Engineer: The target is a DUF7352 domain-containing protein: MSASDKSDRATHEQSPQAVSAAEAVAIPSAAWDESLRGPRMSDATGKVIFKYQMPVLESFTMELPTGADIIRVQDQGGMFWLWAVVDTDAPLESRQFMAFKTGAAMPRDTNLAYVGFCAVFVQMELGLYIFEVLP

The starting design is an 85-residue minibinder: SKVYKELLELSYNFLKKLKSSGKYFPPRFEELLEVLEAAKNNPEVTDEQLKAFFYTPRAKHALQILGMFYGFDFEKLEKEIKRRQ

Folding the sequences together gives this model.
Amino acid sequence: MSASDKSDRATHEQSPQAVSAAEAVAIPSAAWDESLRGPRMSDATGKVIFKYQMPVLESFTMELPTGADIIRVQDQGGMFWLWAVVDTDAPLESRQFMAFKTGAAMPRDTNLAYVGFCAVFVQMELGLYIFEVLP
Amino acid sequence: SKVYKELLELSYNFLKKLKSSGKYFPPRFEELLEVLEAAKNNPEVTDEQLKAFFYTPRAKHALQILGMFYGFDFEKLEKEIKRRQ
Repeated sequence: MSASDKSDRATHEQSPQAVSAAEAVAIPSAAWDESLRGPRMSDATGKVIFKYQMPVLESFTMELPTGADIIRVQDQGGMFWLWAVVDTDAPLESRQFMAFKTGAAMPRDTNLAYVGFCAVFVQMELGLYIFEVLP
Repeated sequence: SKVYKELLELSYNFLKKLKSSGKYFPPRFEELLEVLEAAKNNPEVTDEQLKAFFYTPRAKHALQILGMFYGFDFEKLEKEIKRRQ
């Protein structure tokens, strides 16, 4: 599916030029990273919903404002994201997570709280179940 | 230093093999393969340019998916190649 519709219907539509090898070699990192910028601000009462980039790893940490209430995780726009209700004045703290595929063995002696599911390939219902590691 | 040119070759070959397997090949892999193919065909590409590309969040995300679901562990290969230097 061609989702790159920057291409306008022009007079030579039947031969729209794909990104050339020279442009790909220049590797325009801005175009590859533009949609992955940080949290969005709310103009409400100083509590806001932000989204954070989340790695695709079996075990990882994230720096989140103290007291962040995680409300959603999703693979969106070529990245895993985590949404949380945060206090913009709260200091950051490190929080620990684990991710599991269906059928993967899970540690029996680790206190895990379910966070959500990131569907990676929606057509195949493949993805990762995200858990937070609690003390 | 040829670390990231070697990783380019390994990543390209893995994605080509995966695509030719006939299994679902999502747009995120197609986009990555396209960039790697262009880079592979350009002798002026430097190892530093390749490193910068592989460390973009979007490329890193796709490579981590390949690791988690398809067994292509880019970070492990990177460490191994650097150790051989």

How does it sit?

Analyst: The structures are computed, and each replacement's effect is inferred from prediction rather than measured. The binder's fourth helix lays His61, Gln64, Ile65, Met68 and Phe69 across a largely hydrophobic target surface that includes Val56, Leu57, Phe80, Val120 and Leu128. Binder Tyr24, Pro26 and Tyr70 gather around target Phe121, while binder Glu31, Leu32, Val35, Phe53 and Arg58 surround Trp32 in a target loop.

Engineer: What do the binder replacements p.Arg28Gln, p.Thr56Ser, p.Ala59Val and p.Met68Phe do together?

Analyst: They are predicted to weaken binding. Position 28 trades a salt bridge with target Asp75 for contact with target Phe121, and Ser56 lets go of target Asp33. Phe68 loses methionine's contact with target Val56 and the backbone hydrogen bond to target Lys101. The binder shifts, perhaps because a rigid ring fits less easily than a flexible chain.

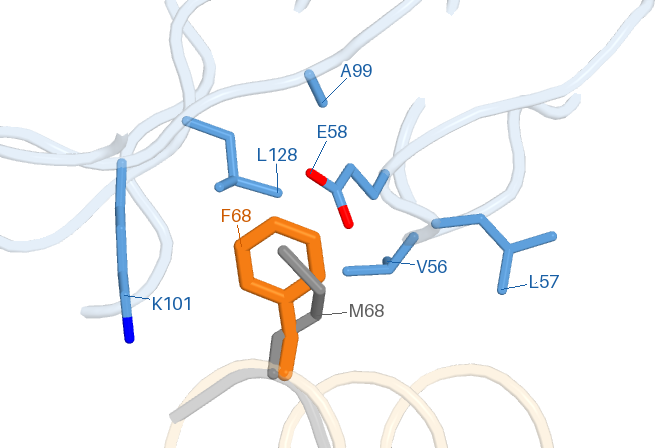
Binder p.Met68Phe, with the old binder laid onto the new pose, shows the old side chain in gray, the new in orange, and target residues including Val56 and Lys101 in blue. Throughout, dashed lines are the polar contacts of just the one model drawn; some don't hold up in repeat predictions, and the text doesn't count them.

Engineer: What about p.Arg28Ala, p.Ile65Leu and p.Phe69Val?

Analyst: This variant is expected to reduce affinity sharply, and it has no reliable placement. In the baseline, the best design so far, Ile65 and Phe69 both cover target Val120. Altered branching and a missing ring could spoil that fit.

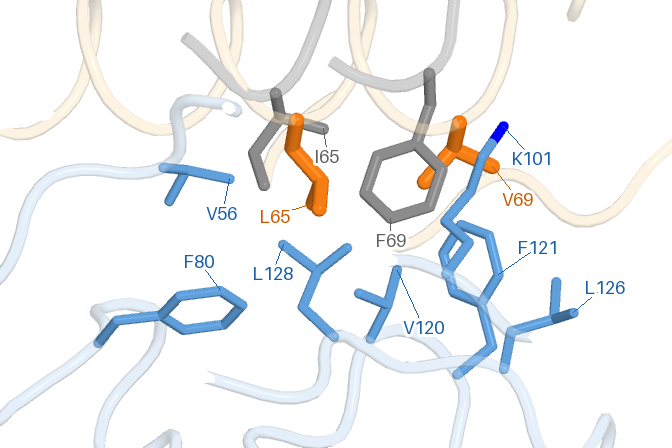
Binder p.Phe69Val and p.Ile65Leu appear beside target Val56, Phe80, Val120 and Leu128.

Engineer: And p.Thr56Ser, p.Ala59Val and p.Tyr70Phe?

Analyst: Predicted binding is essentially unchanged, so the baseline stays. Ser56 only grazes the target, Val59 makes no lasting contact, and Phe70 keeps target Phe121 while adding Leu126. This tolerance suggests that the first variant's loss came from position 28 or 68.

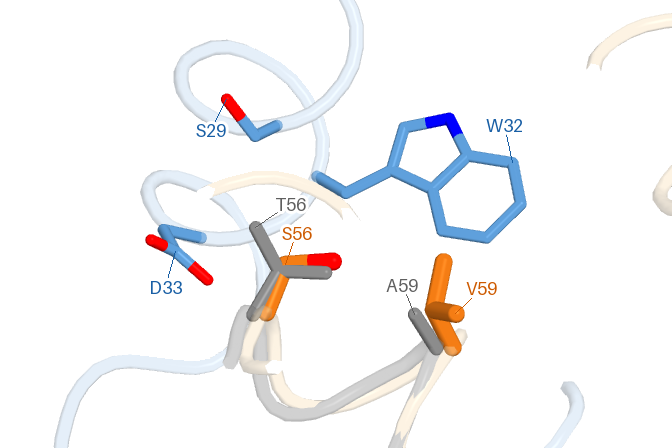
Binder p.Thr56Ser and p.Ala59Val are shown with target Ser29, Trp32 and Asp33.

Engineer: How do p.Pro26Met, p.Arg58Glu, p.Ile65Tyr and p.Phe69Leu fare?

Analyst: The modelled interface deteriorates severely, leaving the pose uncertain. The original residues touch target Phe121, Trp32 and the Val120 patch, so all three regions are disturbed at once. Tyr65 may be too bulky, and Glu58 may be repelled by target Asp33.

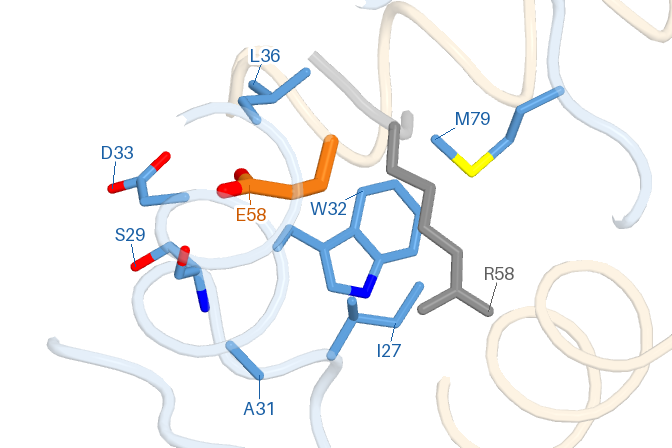
Binder p.Arg58Glu is drawn with target Trp32, Asp33 and Leu36.

Engineer: Take p.Leu10Lys, p.Glu44Asn, p.Pro57Ser and p.Leu77Ala.

Analyst: Expected affinity stays about level, and none is kept. Positions 10, 44 and 77 make no stable target contact. Pro57, at the start of the fourth helix, touches target Asp33, Leu36, Gln53 and Met79. Serine retains only Met79 in a shifted pose, so proline's broader packing seems dispensable.

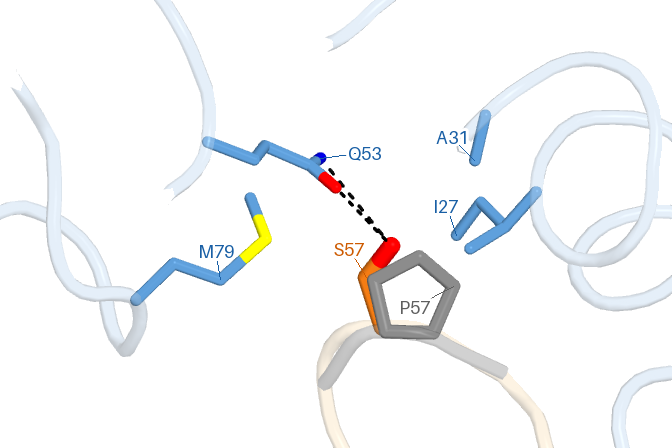
Binder p.Pro57Ser appears near target Gln53 and Met79, with the old binder laid onto the new pose.

Engineer: What follows from p.Arg58Ile, p.Gln64Trp and p.Phe69Trp?

Analyst: Binding is predicted to weaken greatly, with no dependable pose. Baseline Arg58 rests on target Trp32, and Gln64 hydrogen-bonds to the backbone of target Val56. Two tryptophans may crowd the helix face while sacrificing that bond.

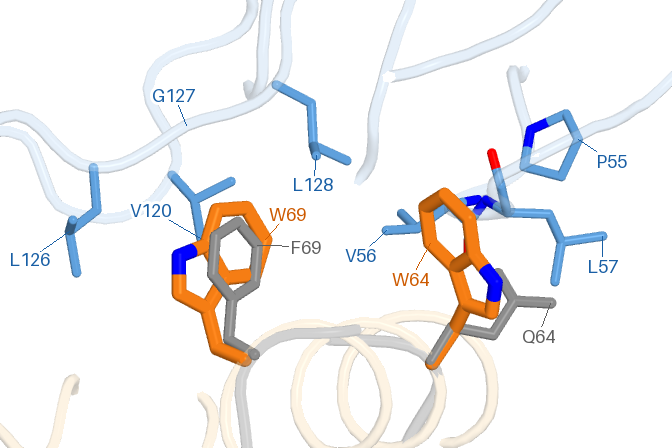
Binder p.Phe69Trp and p.Gln64Trp are overlaid on the earlier pose, beside target Val56, Leu57 and Leu128.

Engineer: And from p.Arg28His, p.Glu31Pro, p.Gln64Glu and p.Phe69Leu?

Analyst: They are expected to reduce affinity steeply, and the new contacts cannot be trusted. Proline could distort the second helix where Glu31 meets target Trp32. Glu64 cannot donate a hydrogen bond as glutamine can, and Leu69 offers less surface than phenylalanine.

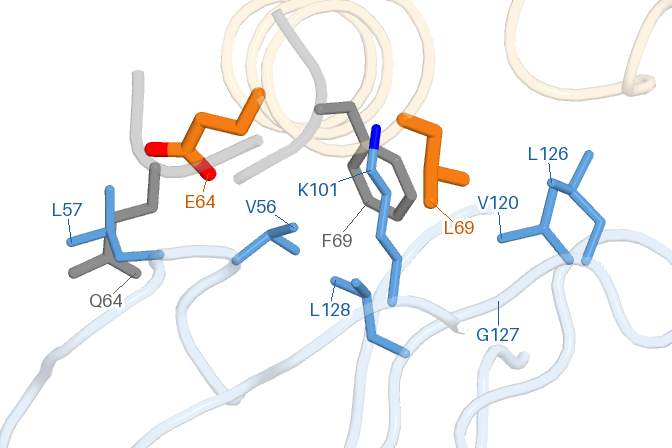
Binder p.Phe69Leu and p.Gln64Glu are shown with target Val56, Leu57, Val120 and Leu128.

Engineer: What about p.Arg28Gln, p.Glu44Asn, p.Pro57Ser and p.Tyr70Phe?

Analyst: This variant is predicted to strengthen binding and becomes the baseline. Gln28 lies against target Phe121, Ser57 hydrogen-bonds to target Gln53, and Phe70, lacking the hydroxyl, contacts hydrophobic target Phe121, Met124 and Leu126. Asn44 stays off the interface. Each has appeared in a variant without a gain, so the combination may matter. The Arg28 salt bridge looks expendable, which points to Phe68 as the first variant's likely problem.

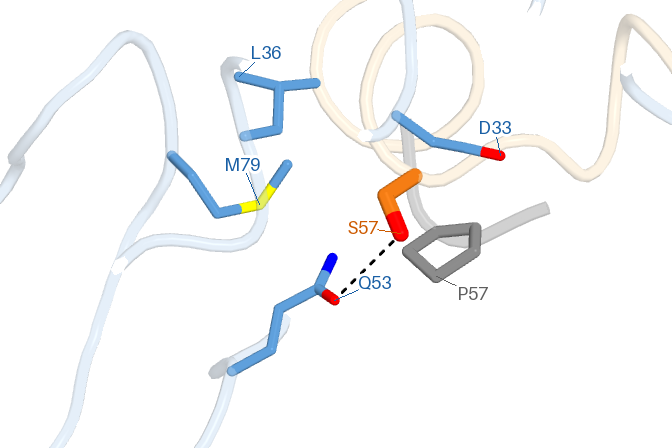
Binder p.Pro57Ser is drawn with target Asp33, Leu36, Gln53 and Met79.

Engineer: On that baseline, what do p.Tyr24Phe, p.Thr56Lys, p.Ser57Asp and p.Ala59Asp do?

Analyst: The modelled interface deteriorates badly. Phe24 loses the hydrogen bond to target Gln123, and Asp57 loses the one to target Gln53. Lys56 and Asp59 find no stable partner, and the binder moves, taking its Phe53 and Arg58 off target Trp32. The added charges may suit that loop poorly.

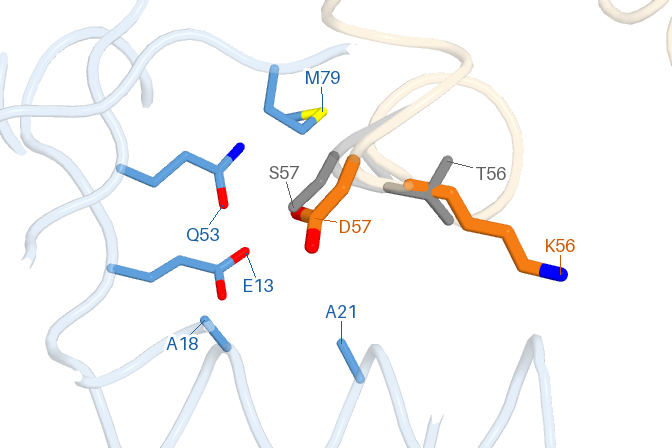
Binder p.Ser57Asp and p.Thr56Lys appear with target Gln53 and Met79, the old binder laid onto the new pose.

Engineer: Consider p.Pro26Ser, p.Phe29Tyr, p.Ala39Ser and p.Asn42His.

Analyst: They are predicted to weaken binding substantially. Baseline Pro26 and Phe29 both press against target Phe121, but in the shifted pose Ser26 leaves it and Tyr29 only brushes it. Ser39 skims target Val25 and His42 reaches target Ala21, apparently poor compensation for the lost nonpolar cover.

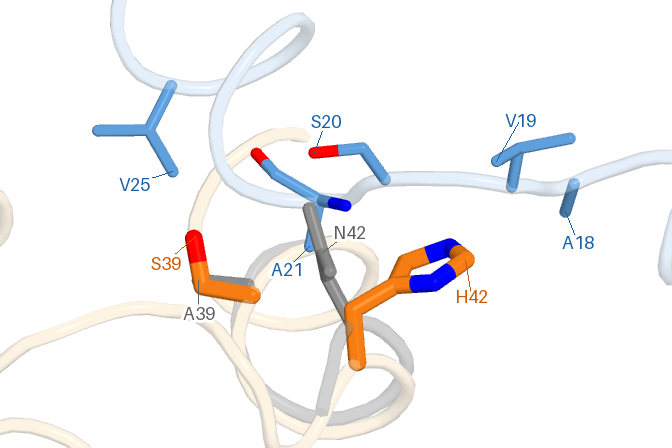
Binder p.Asn42His and p.Ala39Ser appear near target Ala21 and Val25, the old binder laid onto the new pose.

Engineer: How about p.Lys2Gly, p.Gln28Gly, p.Ala52Glu and p.Ala59Val?

Analyst: This set is expected to reduce affinity. Gly28 has no side chain to offer target Phe121 and may loosen its helix. Glu52 loses alanine's light touch on target Ala21, while position 2 remains out of contact. Val59 meets target Trp32, but binder Phe53 leaves it as the pose changes.

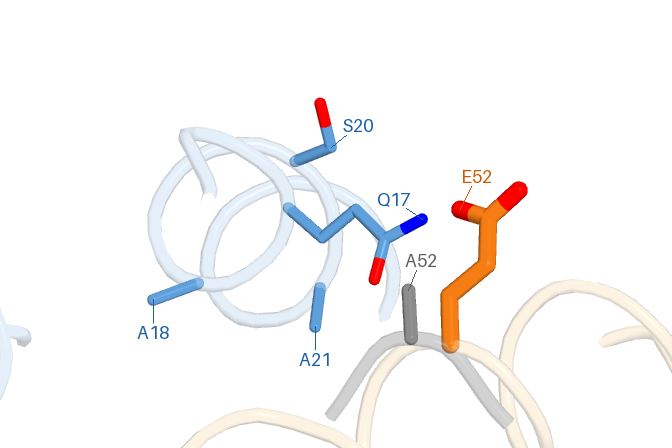
Binder p.Ala52Glu is shown with target Gln17, Ala18, Ser20 and Ala21.

Engineer: And p.Arg58Phe, p.His61Gln, p.Gln64Met and p.Phe69Trp?

Analyst: The modelled interface deteriorates. In a shifted pose, Phe58 keeps target Trp32 and Trp69 keeps most of phenylalanine's neighbors. Gln61 takes over the bond to the target Val56 backbone that Met64 gives up, but loses histidine's contacts with target Gly78 and Met79, including a hydrogen bond. That loss may contribute.

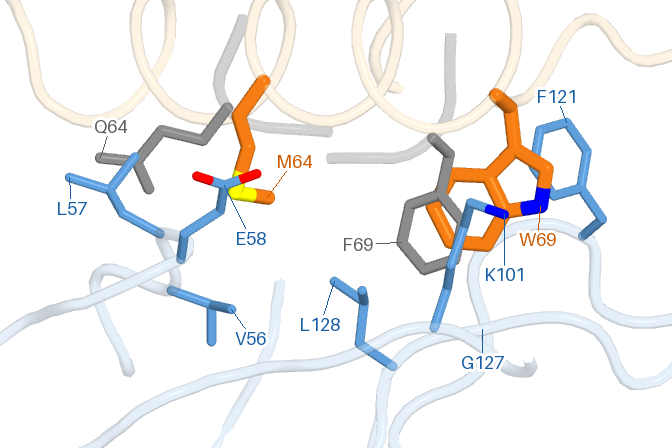
Binder p.Phe69Trp and p.Gln64Met are drawn with target Leu57, Glu58, Phe121 and Leu128.

Engineer: What comes of p.Val35Ala, p.Phe70Asp, p.Glu75Val and p.Lys79Glu?

Analyst: They are expected to enhance affinity, and all four enter the baseline. Ala35 keeps target Trp32 while releasing Val25 and Ile27. The binder resettles, with its Arg58 forming a backbone-to-backbone hydrogen bond to target Trp32, so a smaller residue at 35 may let that loop sit closer. Asp70 loses phenylalanine's packing, and positions 75 and 79 make no lasting contact, so the contacts explain the gain only partly.

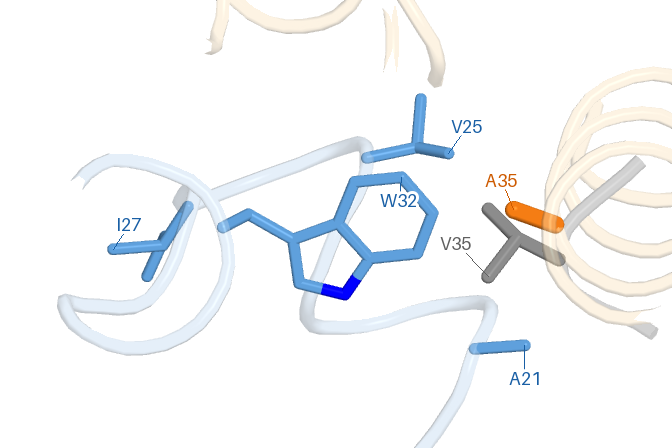
Binder p.Val35Ala appears with target Val25, Ile27 and Trp32.

Engineer: What about p.Ala62Asn, p.Asp70Phe and p.Glu79Lys?

Analyst: The modelled interface improves, making this variant the baseline. Restored Phe70 lies against target Met124 and Leu126, and binder Gln28 and Phe29 engage target Phe121 as the pose adjusts. Neither Asn62 nor restored Lys79 holds a target contact. A ring suiting this hydrophobic patch better than a carboxylate is the likeliest explanation, though it is not isolated.

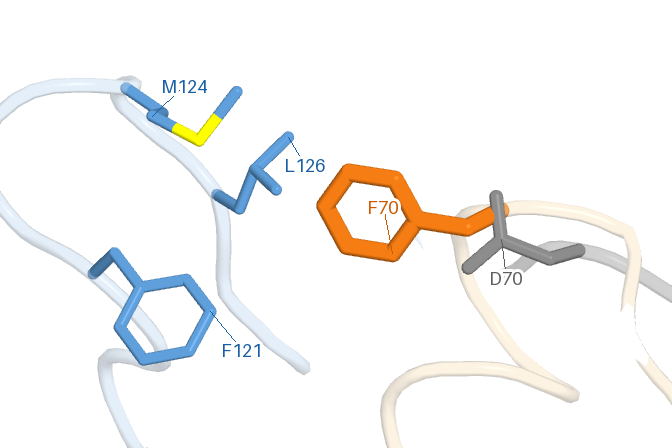
Binder p.Asp70Phe is shown with target Phe121, Met124 and Leu126.

Engineer: How do p.Ala35Glu, p.His61Asn and p.Gln64Phe compare?

Analyst: Binding is predicted to weaken drastically, and no credible pose emerges. Glu35 puts a charge where alanine meets target Trp32. Asn61 may be too short to span target Val56 and Phe80 as histidine does, and the Phe64 side chain cannot hydrogen-bond to the target backbone.

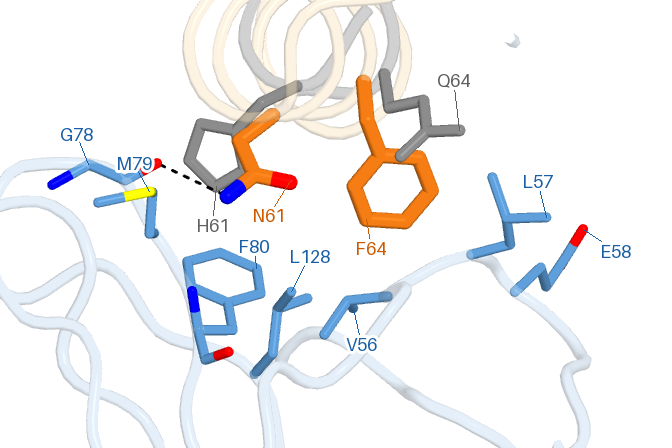
Binder p.His61Asn and p.Gln64Phe are drawn with target Val56, Gly78, Met79 and Phe80.

Engineer: And p.Tyr24Arg, p.Ala38Val and p.Asn42Asp?

Analyst: These are expected to reduce affinity greatly. Tyr24 hydrogen-bonds to target Gln123 and leans on Met124, whereas arginine hardly reaches Gln123. Positions 38 and 42 have only glancing contacts to lose, so tyrosine's removal may matter most. The displaced binder also lifts its Leu32 and Phe53 from target Trp32.

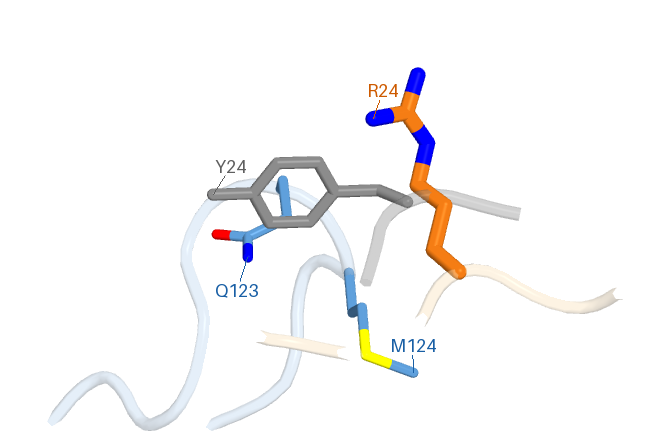
Binder p.Tyr24Arg appears beside target Gln123 and Met124.

Engineer: Take p.Ala39Met, p.His61Leu, p.Met68Lys and p.Phe70Met.

Analyst: The modelled interface deteriorates sharply, with no trustworthy placement. Leu61 cannot reproduce histidine's hydrogen bond to target Gly78, and Lys68 brings charge where methionine meets target Val56, Leu57 and Leu128. Met70 gives up the ring beside target Leu126. Any of these could contribute, while Ala39 has no contact to lose.

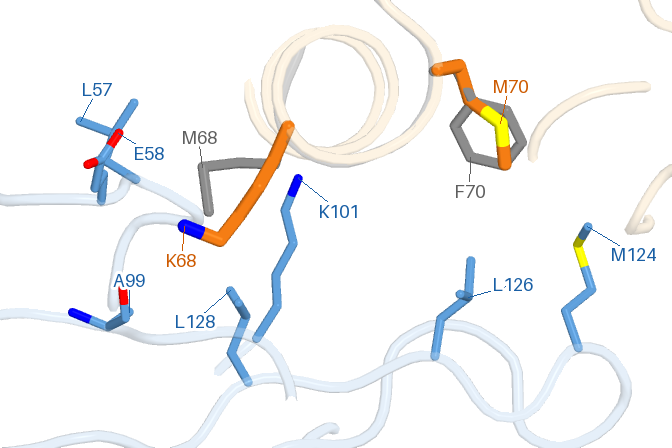
Binder p.Met68Lys and p.Phe70Met are overlaid on the earlier pose, with target Leu57, Lys101, Met124 and Leu126.

Engineer: What do p.Ser57Ala, p.Gln64Lys and p.Ile65His give?

Analyst: Much weaker predicted binding, and an unresolved pose. Baseline Ser57 now hydrogen-bonds to the backbone of target Trp32 and Glu34, and alanine removes its hydroxyl. Lys64 may not preserve glutamine's bond, and His65 places a polar ring where isoleucine meets target Val56, Val120 and Phe121.

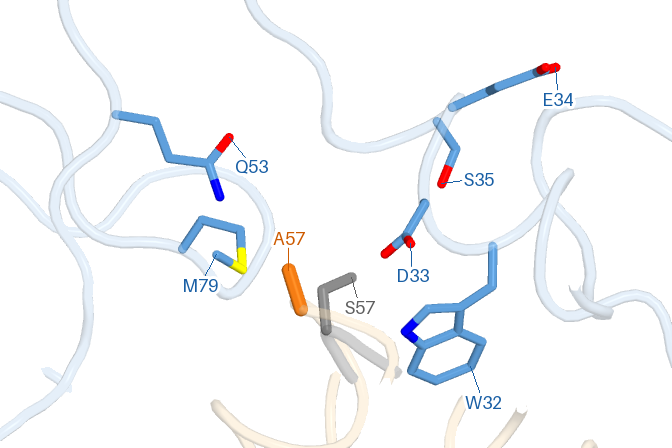
Binder p.Ser57Ala is shown with target Trp32, Glu34 and Gln53.

Engineer: And p.Thr56Arg, p.Arg58Trp, p.Met68Ile and p.Phe69Glu?

Analyst: This variant is expected to reduce affinity severely and cannot be placed with confidence. Baseline Thr56 and Arg58 both hydrogen-bond to the target Trp32 backbone, an arrangement that bulkier groups might disrupt. Ile68 lacks methionine's reach, and Glu69 would probably bury a charge against target Val120 and Leu128.

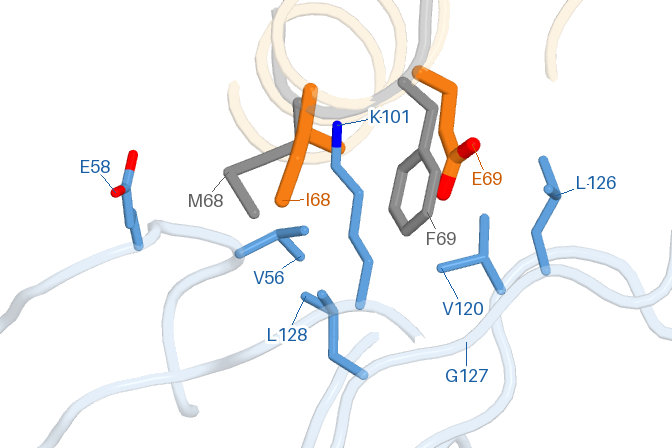
Binder p.Met68Ile and p.Phe69Glu are overlaid on the earlier pose, with target Val56, Lys101, Val120 and Leu128.

Engineer: Which design comes out best overall?

Analyst: The baseline carrying p.Arg28Gln, p.Val35Ala, p.Glu44Asn, p.Pro57Ser, p.Ala62Asn, p.Tyr70Phe and p.Glu75Val. Its interface is confidently modelled, and it is predicted to bind far more strongly than the start.

Its sequence is: SKVYKELLELSYNFLKKLKSSGKYFPPQFEELLEALEAAKNNPNVTDEQLKAFFYTSRAKHNLQILGMFFGFDFVKLEKEIKRRQ

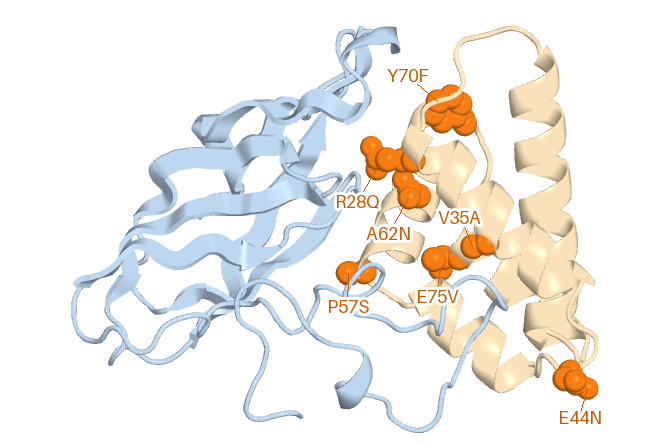
The whole final complex shows the target in pale blue and the binder in pale orange, with side chains that differ from the start as orange spheres.

Engineer: What does this target want from a binder?

Analyst: The predictions favor a helix presenting hydrophobic Ile65, Met68 and Phe69 to the target surface around Val56, Val120 and Leu128, with binder His61 and Gln64 hydrogen-bonding to the target backbone. Every variant altering these five positions fares worse, though always with several replacements at once.

Around target Phe121, Met124 and Leu126, they favor nonpolar rings at binder positions 26, 29 and 70, supported by Gln28, with Tyr24 supplying a hydroxyl for target Gln123. Target Trp32 is best accommodated by binder Leu32 and Phe53, a small Ala35, and compact, polar Thr56 and Ser57, which join Arg58 in bonding to the target loop's backbone.

The predictions argue against adding bulk or charge to the central helix face, shrinking binder Phe69, replacing binder Tyr24, uncovering target Phe121, or putting charged side chains at binder positions 56 and 57.